# Substitutions in a minibinder against a Geothrix DUF3768 protein

The target is a DUF3768 domain-containing protein from Geothrix; the sequence used may be one domain of it. Its site combines an exposed strand edge with neighboring helices and loops.

Target sequence: MVMITRAGIQNERWRRLLSQEHPVSPLYARLYVTRGVHHHPRGYEALRWLLTCPTQTDDGINPWGDCDMLKVVLDGDTFYLKVDCYARSWGPNEASEDPANDEMTTRVYTCMLAGEY

Starting binder, 91 residues: GIIYVRVVIEKEDLDPESARNIPLTVFKVIKKVMPNSKDFTLIIEFLPDKIIIKITIESEEKLKRFIKLLEEEGKTAVAKAFRKFLEEYQQ

This is the structural model for those sequences.
């Protein structure tokens, strides 16, 4: 059993909010969809599943409980939803010092094929 | 050529139907309008008071179809933002 970290709880909370109504929120988040997912015949189904699925605790993809990578396999092709936690600084290249703290963190979700990773 | 579209939607302007499932609906409609686009961008930014949607669209005609399909999906406030972009683009 993988214990979910405090950062993982926030990553999962905001993942669910990407597909739902958005009340006023202090969180900054971005969603990218890659060209490969766009072109794939199952790309929409993959994104829908990855945004709405239950928390994945598979020790192959989420061994530390951070919930920062999810996957689904459709028609033999692997799709990922990766979340990167950046500082709210004006430079997007800096990791958040405390990913569990939403006030310090910008979450960037990227849906991609395994070959694009 | 390729049109780089950026729209801003204030959350206070979102009716409940427009707010529901924006990322999935936008992606679904883009795939219908441009199933084989070579230059694809879809970025959706969620901020405390607004949503910013950035897409690439291959032509003005496809942008018009994208807007119509958003309206058919019940995304009235989202479609309105893209229609405002279209009107400014045409000037």
């Amino acid at each position: 059993m993988v214990m979910i970290t405090r950062a993982g709880i926030q990553n999962e909370r905001w993942r669910r909010l990407l597909s739902q109504e958005h009340p006023v929120s202090p969180l900054y988040a971005r969603l990218y969809v890659t060209r490969g997912v766009h072109h794939h015949p199952r790309g929409y189904e993959a994104l829908r599943w990855l945004l709405t699925c239950p928390t994945q605790t598979d020790d192959g993809i989420n061994p530390w409980g951070d919930c920062d990578m999810l996957k689904v396999v459709l028609d033999g092709d692997t799709f990922y939803l990766k979340v990167d936690c950046y500082a709210r600084s004006w430079g997007p290249n800096e990791a958040s010092e405390d990913p569990a703290n939403d006030e310090m963190t910008t979450r960037v979700y990227t849906c991609m094929l395994a070959g694009e990773y | 050529g390729i049109i780089y579209v950026r729209v801003v939607i204030e959350k206070e302007d979102l009716d409940p139907e427009s707010a529901r499932n924006i990322p999935l609906t936008v992606f679904k409609v883009i795939k219908k309008v441009m199933p084989n686009s070579k230059d694809f961008t879809l970025i959706i930014e969620f901020l405390p008071d607004k949503i910013i949607i950035k897409i690439t669209i291959e032509s003005e005609e496809k942008l018009k179809r994208f807007i119509k399909l958003l309206e058919e999906e019940g995304k009235t406030a989202v479609a309105k933002a893209f229609r405002k972009f279209l009107e400014e683009y045409q000037q």

The binder's second strand pairs with the target backbone at A29, L31 and V33, while its first helix lies against target residues including Y44 and L47. All structures and outcomes here are computed, with none measured in a laboratory. Each step modifies the reference, meaning the best binder so far. Residues belong to the binder unless assigned to the target.

## 1. K38H and E45Y

The predicted effect of K38H with E45Y is to reduce binding greatly. In the reference, loop residue K38 makes a backbone hydrogen bond to target R35, and strand residue E45 forms a salt bridge with target R30. Tyrosine cannot keep that charge pairing, but the variant has no reliable bound structure and the two effects cannot be separated.

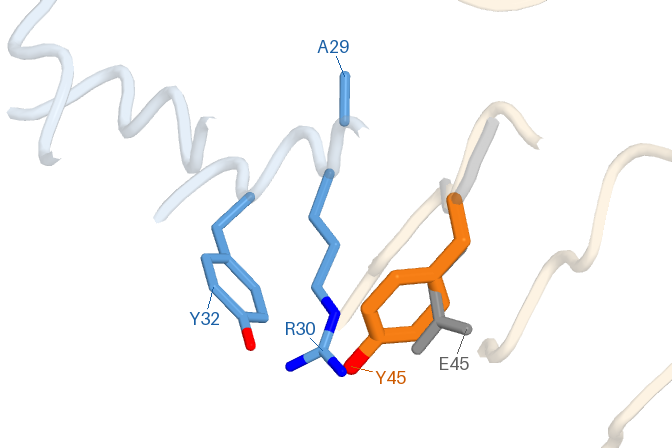
E45Y near target A29, R30 and Y32, with the variant overlaid on the earlier pose (old side chain gray, new orange, target residues blue). Each close-up shows one of several predicted models, with close polar atoms joined by dashes; the text counts only contacts that most of the models share.

## 2. K11Y and F46I

With K11Y and F46I, modelled binding weakens sharply. K11 only grazes a target loop, whereas strand residue F46 rests against target L18, H22 and A29. Losing the aromatic ring may leave that space underfilled, although neither substitution is tested alone and the variant's placement is uncertain.

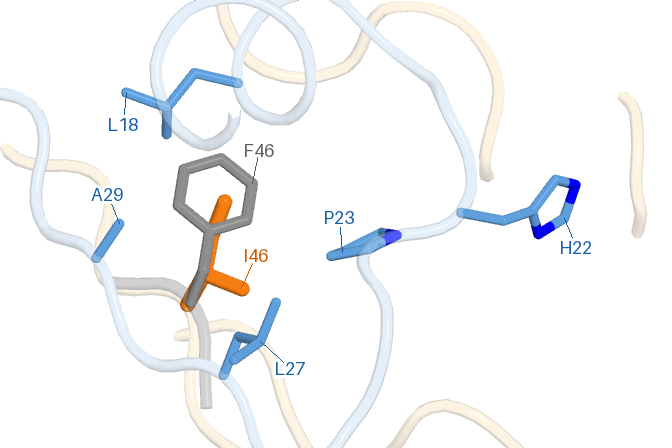
F46I beside target L18, H22, L27 and A29.

## 3. L42H

Once L42H is in the sequence, predicted affinity is lower. Histidine still touches target V33, but the backbone hydrogen bond that leucine makes with it disappears, and a new contact between I30 and target H38 does not compensate. A polar ring probably suits this nonpolar neighbor poorly and disturbs the strand pairing.

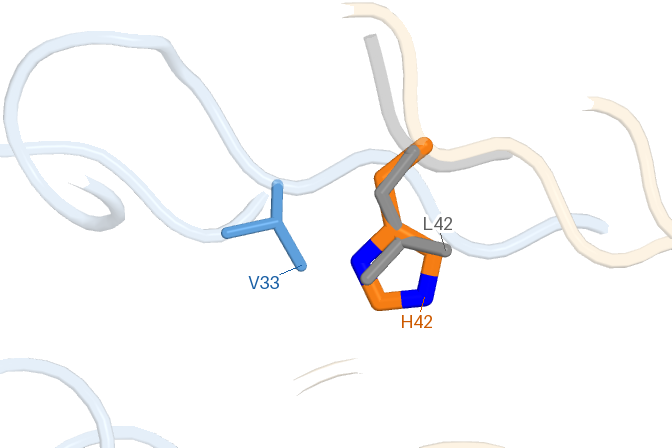
L42H next to target V33.

## 4. I43E

For I43E, computed binding improves, and the variant becomes the reference. Both side chains lie against target Y32; glutamate may suit its hydroxyl and the nearby positive charge of target R30. The surroundings also shift: I30, K38 and T41 gain contact with target H38, H39 and R35, respectively. Meanwhile, K38 loses its hydrogen bond and F40 leaves target V33 and T34, so the source of the gain is unclear.

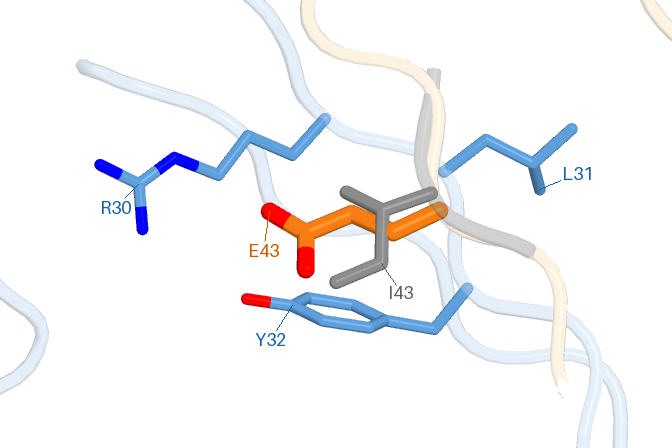
I43E alongside target R30, L31 and Y32.

## 5. I51R

The I51R variant is expected to bind far more weakly than the reference. I51, on the third strand, has no persistent contact with the target, so contacts do not explain why the model no longer settles on a complex. A charged side chain here may disrupt the binder's own packing.

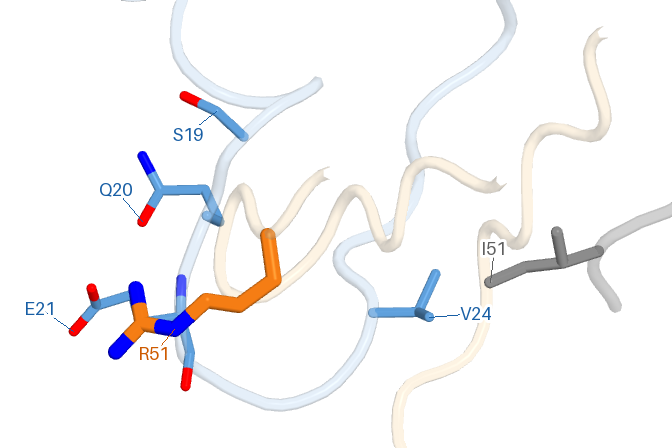
I51R, overlaid on the earlier pose, with target S19, Q20, E21 and V24.

## 6. L24R

What L24R does to predicted binding is weaken it severely. L24, on the first helix, nestles among target Y44, L47, R48 and L51. Arginine is longer and would bring positive charge to a largely nonpolar pocket bordered by another arginine. No dependable pose emerges, consistent with a poor fit.

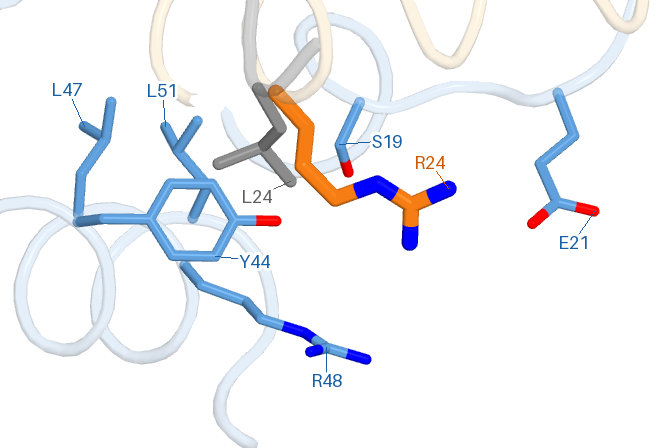
L24R, overlaid on the earlier pose, among target Y44, L47, R48 and L51.

## 7. R20Q

With R20Q, computed binding holds steady, and the reference is retained. Loop residue R20 leans on target E21, while glutamine only brushes target S19, E21 and H22. The positive charge appears dispensable, despite its salt bridge to target E21 in the starting design.

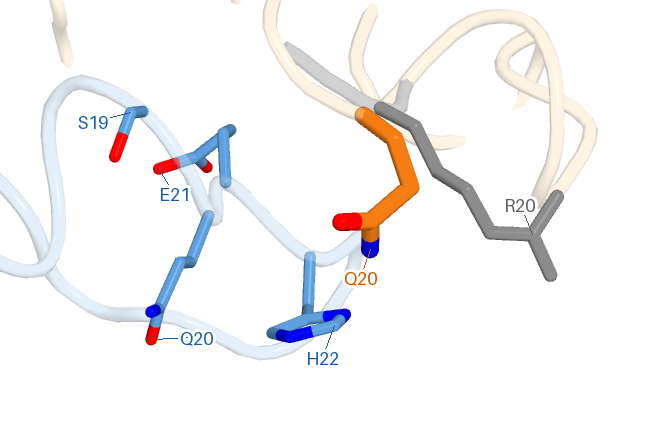
R20Q near target S19, E21 and H22.

## 8. L24Y and S37L

Once L24Y and S37L are introduced, expected affinity is much lower, and the binder cannot be placed with confidence. Tyrosine puts a bulky ring in the pocket that L24 fills, while leucine replaces a loop serine that skims target H38 and H39. Crowding at position 24 is plausible, but this pair alone cannot establish it.

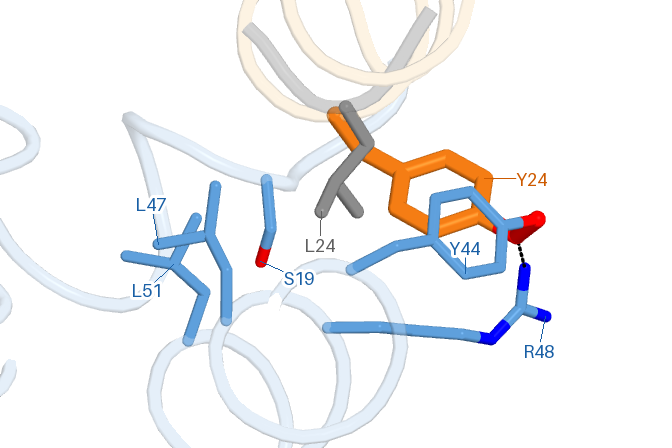
L24Y among target Y44, L47, R48 and L51.

## 9. L14W

In the case of L14W, modelled binding worsens. Neither leucine nor tryptophan at this loop position holds a stable contact with the target. The distant T41 loses touch with target R35, which suggests an indirect effect without identifying a cause.

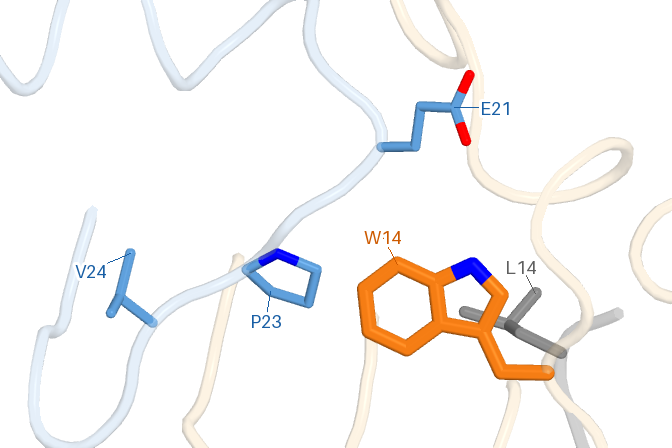
L14W with target E21, P23 and V24.

## 10. K28Y and T41E

The variant with K28Y and T41E is predicted to bind more strongly than the reference, and replaces it. On the helix, tyrosine keeps lysine's contact with target Y44 and offers it an aromatic surface. On the strand, glutamate keeps threonine's contact with target R35 and adds a salt bridge. Either or both could account for the improvement.

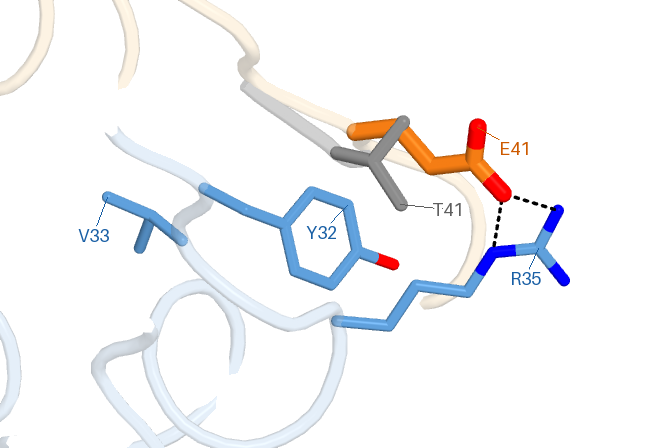
T41E beside target Y32, V33 and R35.

## 11. L24Y

The computed effect of L24Y alone is a large reduction in binding, again without a trustworthy pose. This substitution is therefore sufficient for a loss like that in step 8, without S37L. The space between target Y44, L47, R48 and L51 seems to accommodate leucine much better than a rigid ring.

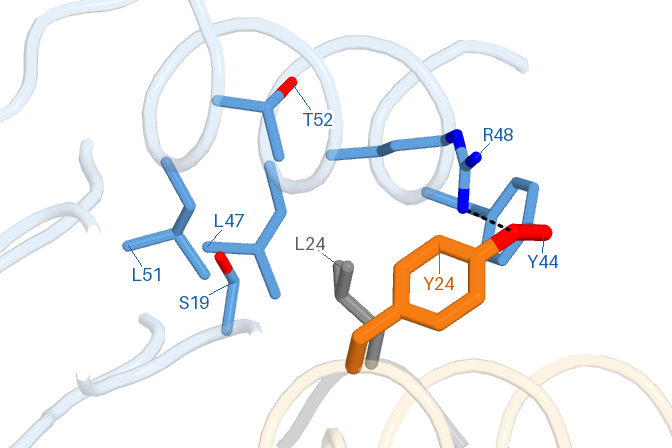
L24Y surrounded by target Y44, L47, R48, L51 and T52.

## 12. L24W

With L24W, predicted binding falls steeply. Tryptophan retains contact with target Y44, R48 and L51 and reaches S19 and T52, but loses target L47; K31 also stops resting against target H38. Arginine, tyrosine and tryptophan are all larger than leucine, so limited room is a reasonable common explanation.

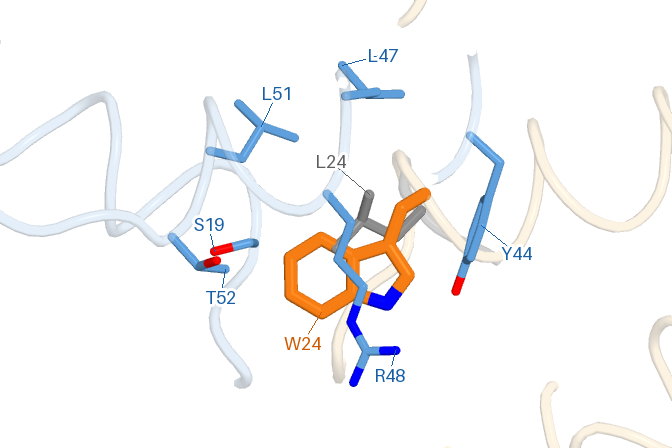
L24W among target S19, Y44, L47, R48, L51 and T52.

## 13. E43R and E45I

Once E43R and E45I are present, modelled affinity is far lower, with no well-defined complex. Arginine replaces the glutamate lying on target Y32, and isoleucine removes the salt-bridge partner of target R30. The strand thus becomes more positive near a target arginine, which may be unfavorable. As in step 1, E45 is lost alongside another change, so its own contribution remains unresolved.

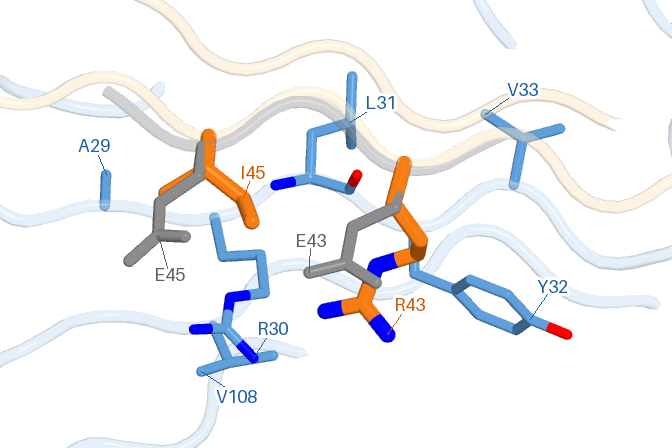
E43R and E45I, overlaid on the earlier pose, near target R30, L31 and Y32.

## 14. P23Q and M34H

For P23Q with M34H, computed binding worsens greatly, and the bound arrangement is uncertain. In the reference, helix residue P23 sits against target L18 and L31, and loop residue M34 makes a backbone hydrogen bond to target H38. Polar glutamine may suit those leucines poorly, or histidine may unsettle the loop.

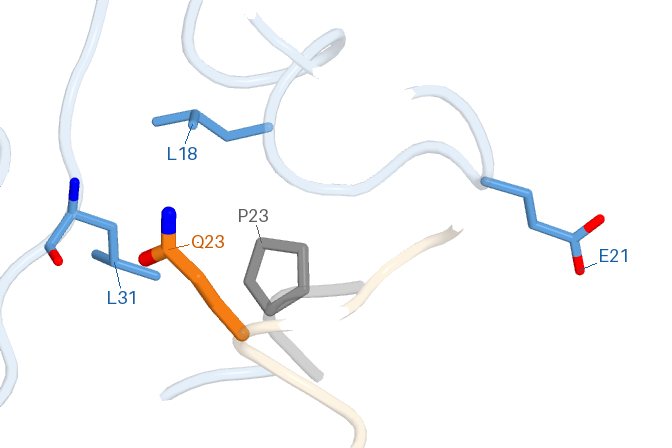
P23Q near target L18, E21 and L31.

## 15. S37F

The S37F variant is expected to bind more strongly than the reference, and is carried forward. Where serine scarcely meets target H38 and H39, F37 makes a backbone hydrogen bond to target H39. F40 gains packing and a backbone hydrogen bond with target R35, and K31 trades packing against target H38 for Y44. E41 keeps its salt bridge but no longer packs against target R35. Since the new bonds involve backbone, the ring may act by repositioning the loop.

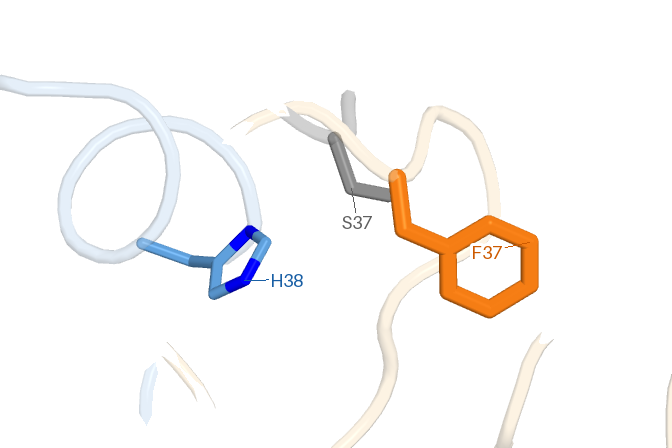
S37F next to target H38.

## 16. K38E

What K38E does to predicted binding is essentially nothing, so the reference stands. Lysine and glutamate both make only glancing contact with target R35 and H39. The side chain probably points largely into solvent, where reversing its charge matters little.

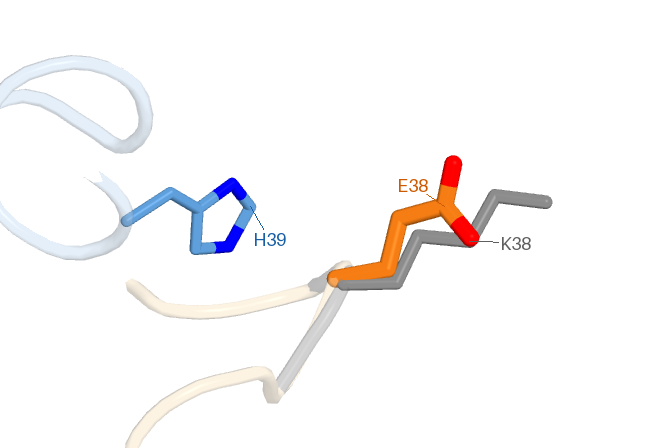
K38E near target H39.

## 17. D39N

With D39N, modelled binding stays about level, and the substitution is not kept. Aspartate and asparagine each lie at the fringe of target R35, so this loop charge seems to contribute little. The hydrogen bond from K11 to the backbone of target S25 disappears without evident cost.

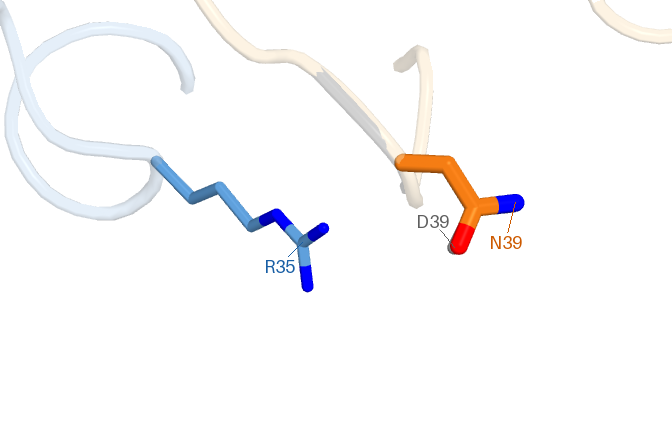
D39N near target R35.

## The final design and what the target favors

The best design is the reference from step 15, carrying K28Y, S37F, T41E and I43E. Its predicted binding is much stronger than the starting binder's, and its interface is modelled with confidence.

Final sequence: GIIYVRVVIEKEDLDPESARNIPLTVFYVIKKVMPNFKDFELEIEFLPDKIIIKITIESEEKLKRFIKLLEEEGKTAVAKAFRKFLEEYQQ

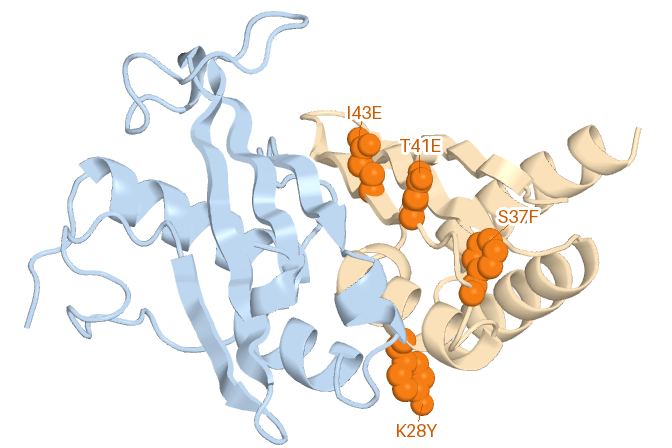
The final complex, with the target pale blue, the binder pale orange and side chains that differ from the start as orange spheres.

The predictions favor a strand paired through the backbones of L42, I44 and F46 with target V33, L31 and A29, with leucine preferred to histidine at position 42. Acidic side chains suit this strand: E41 and E45 form salt bridges with target R35 and R30, and E43 hydrogen-bonds to target Y32 in the final model. Of these, only E43 is tested in isolation.

On the helix, the predictions favor leucine at position 24, within the pocket of target Y44, L47, R48 and L51. P23 covers target L18 and L31, F27 spans a broad patch including target V33, V37 and Y44, and Y28 also meets target Y44, although their individual contributions are untested. In the following loop, phenylalanine is favored over serine at position 37, while positions 38 and 39, like position 20, tolerate the charge changes tried.

The predictions disfavor larger side chains at position 24 and, less conclusively, replacing P23, E45 or F46. They also disfavor I51R and L14W, showing that positions with no lasting target contact still need care.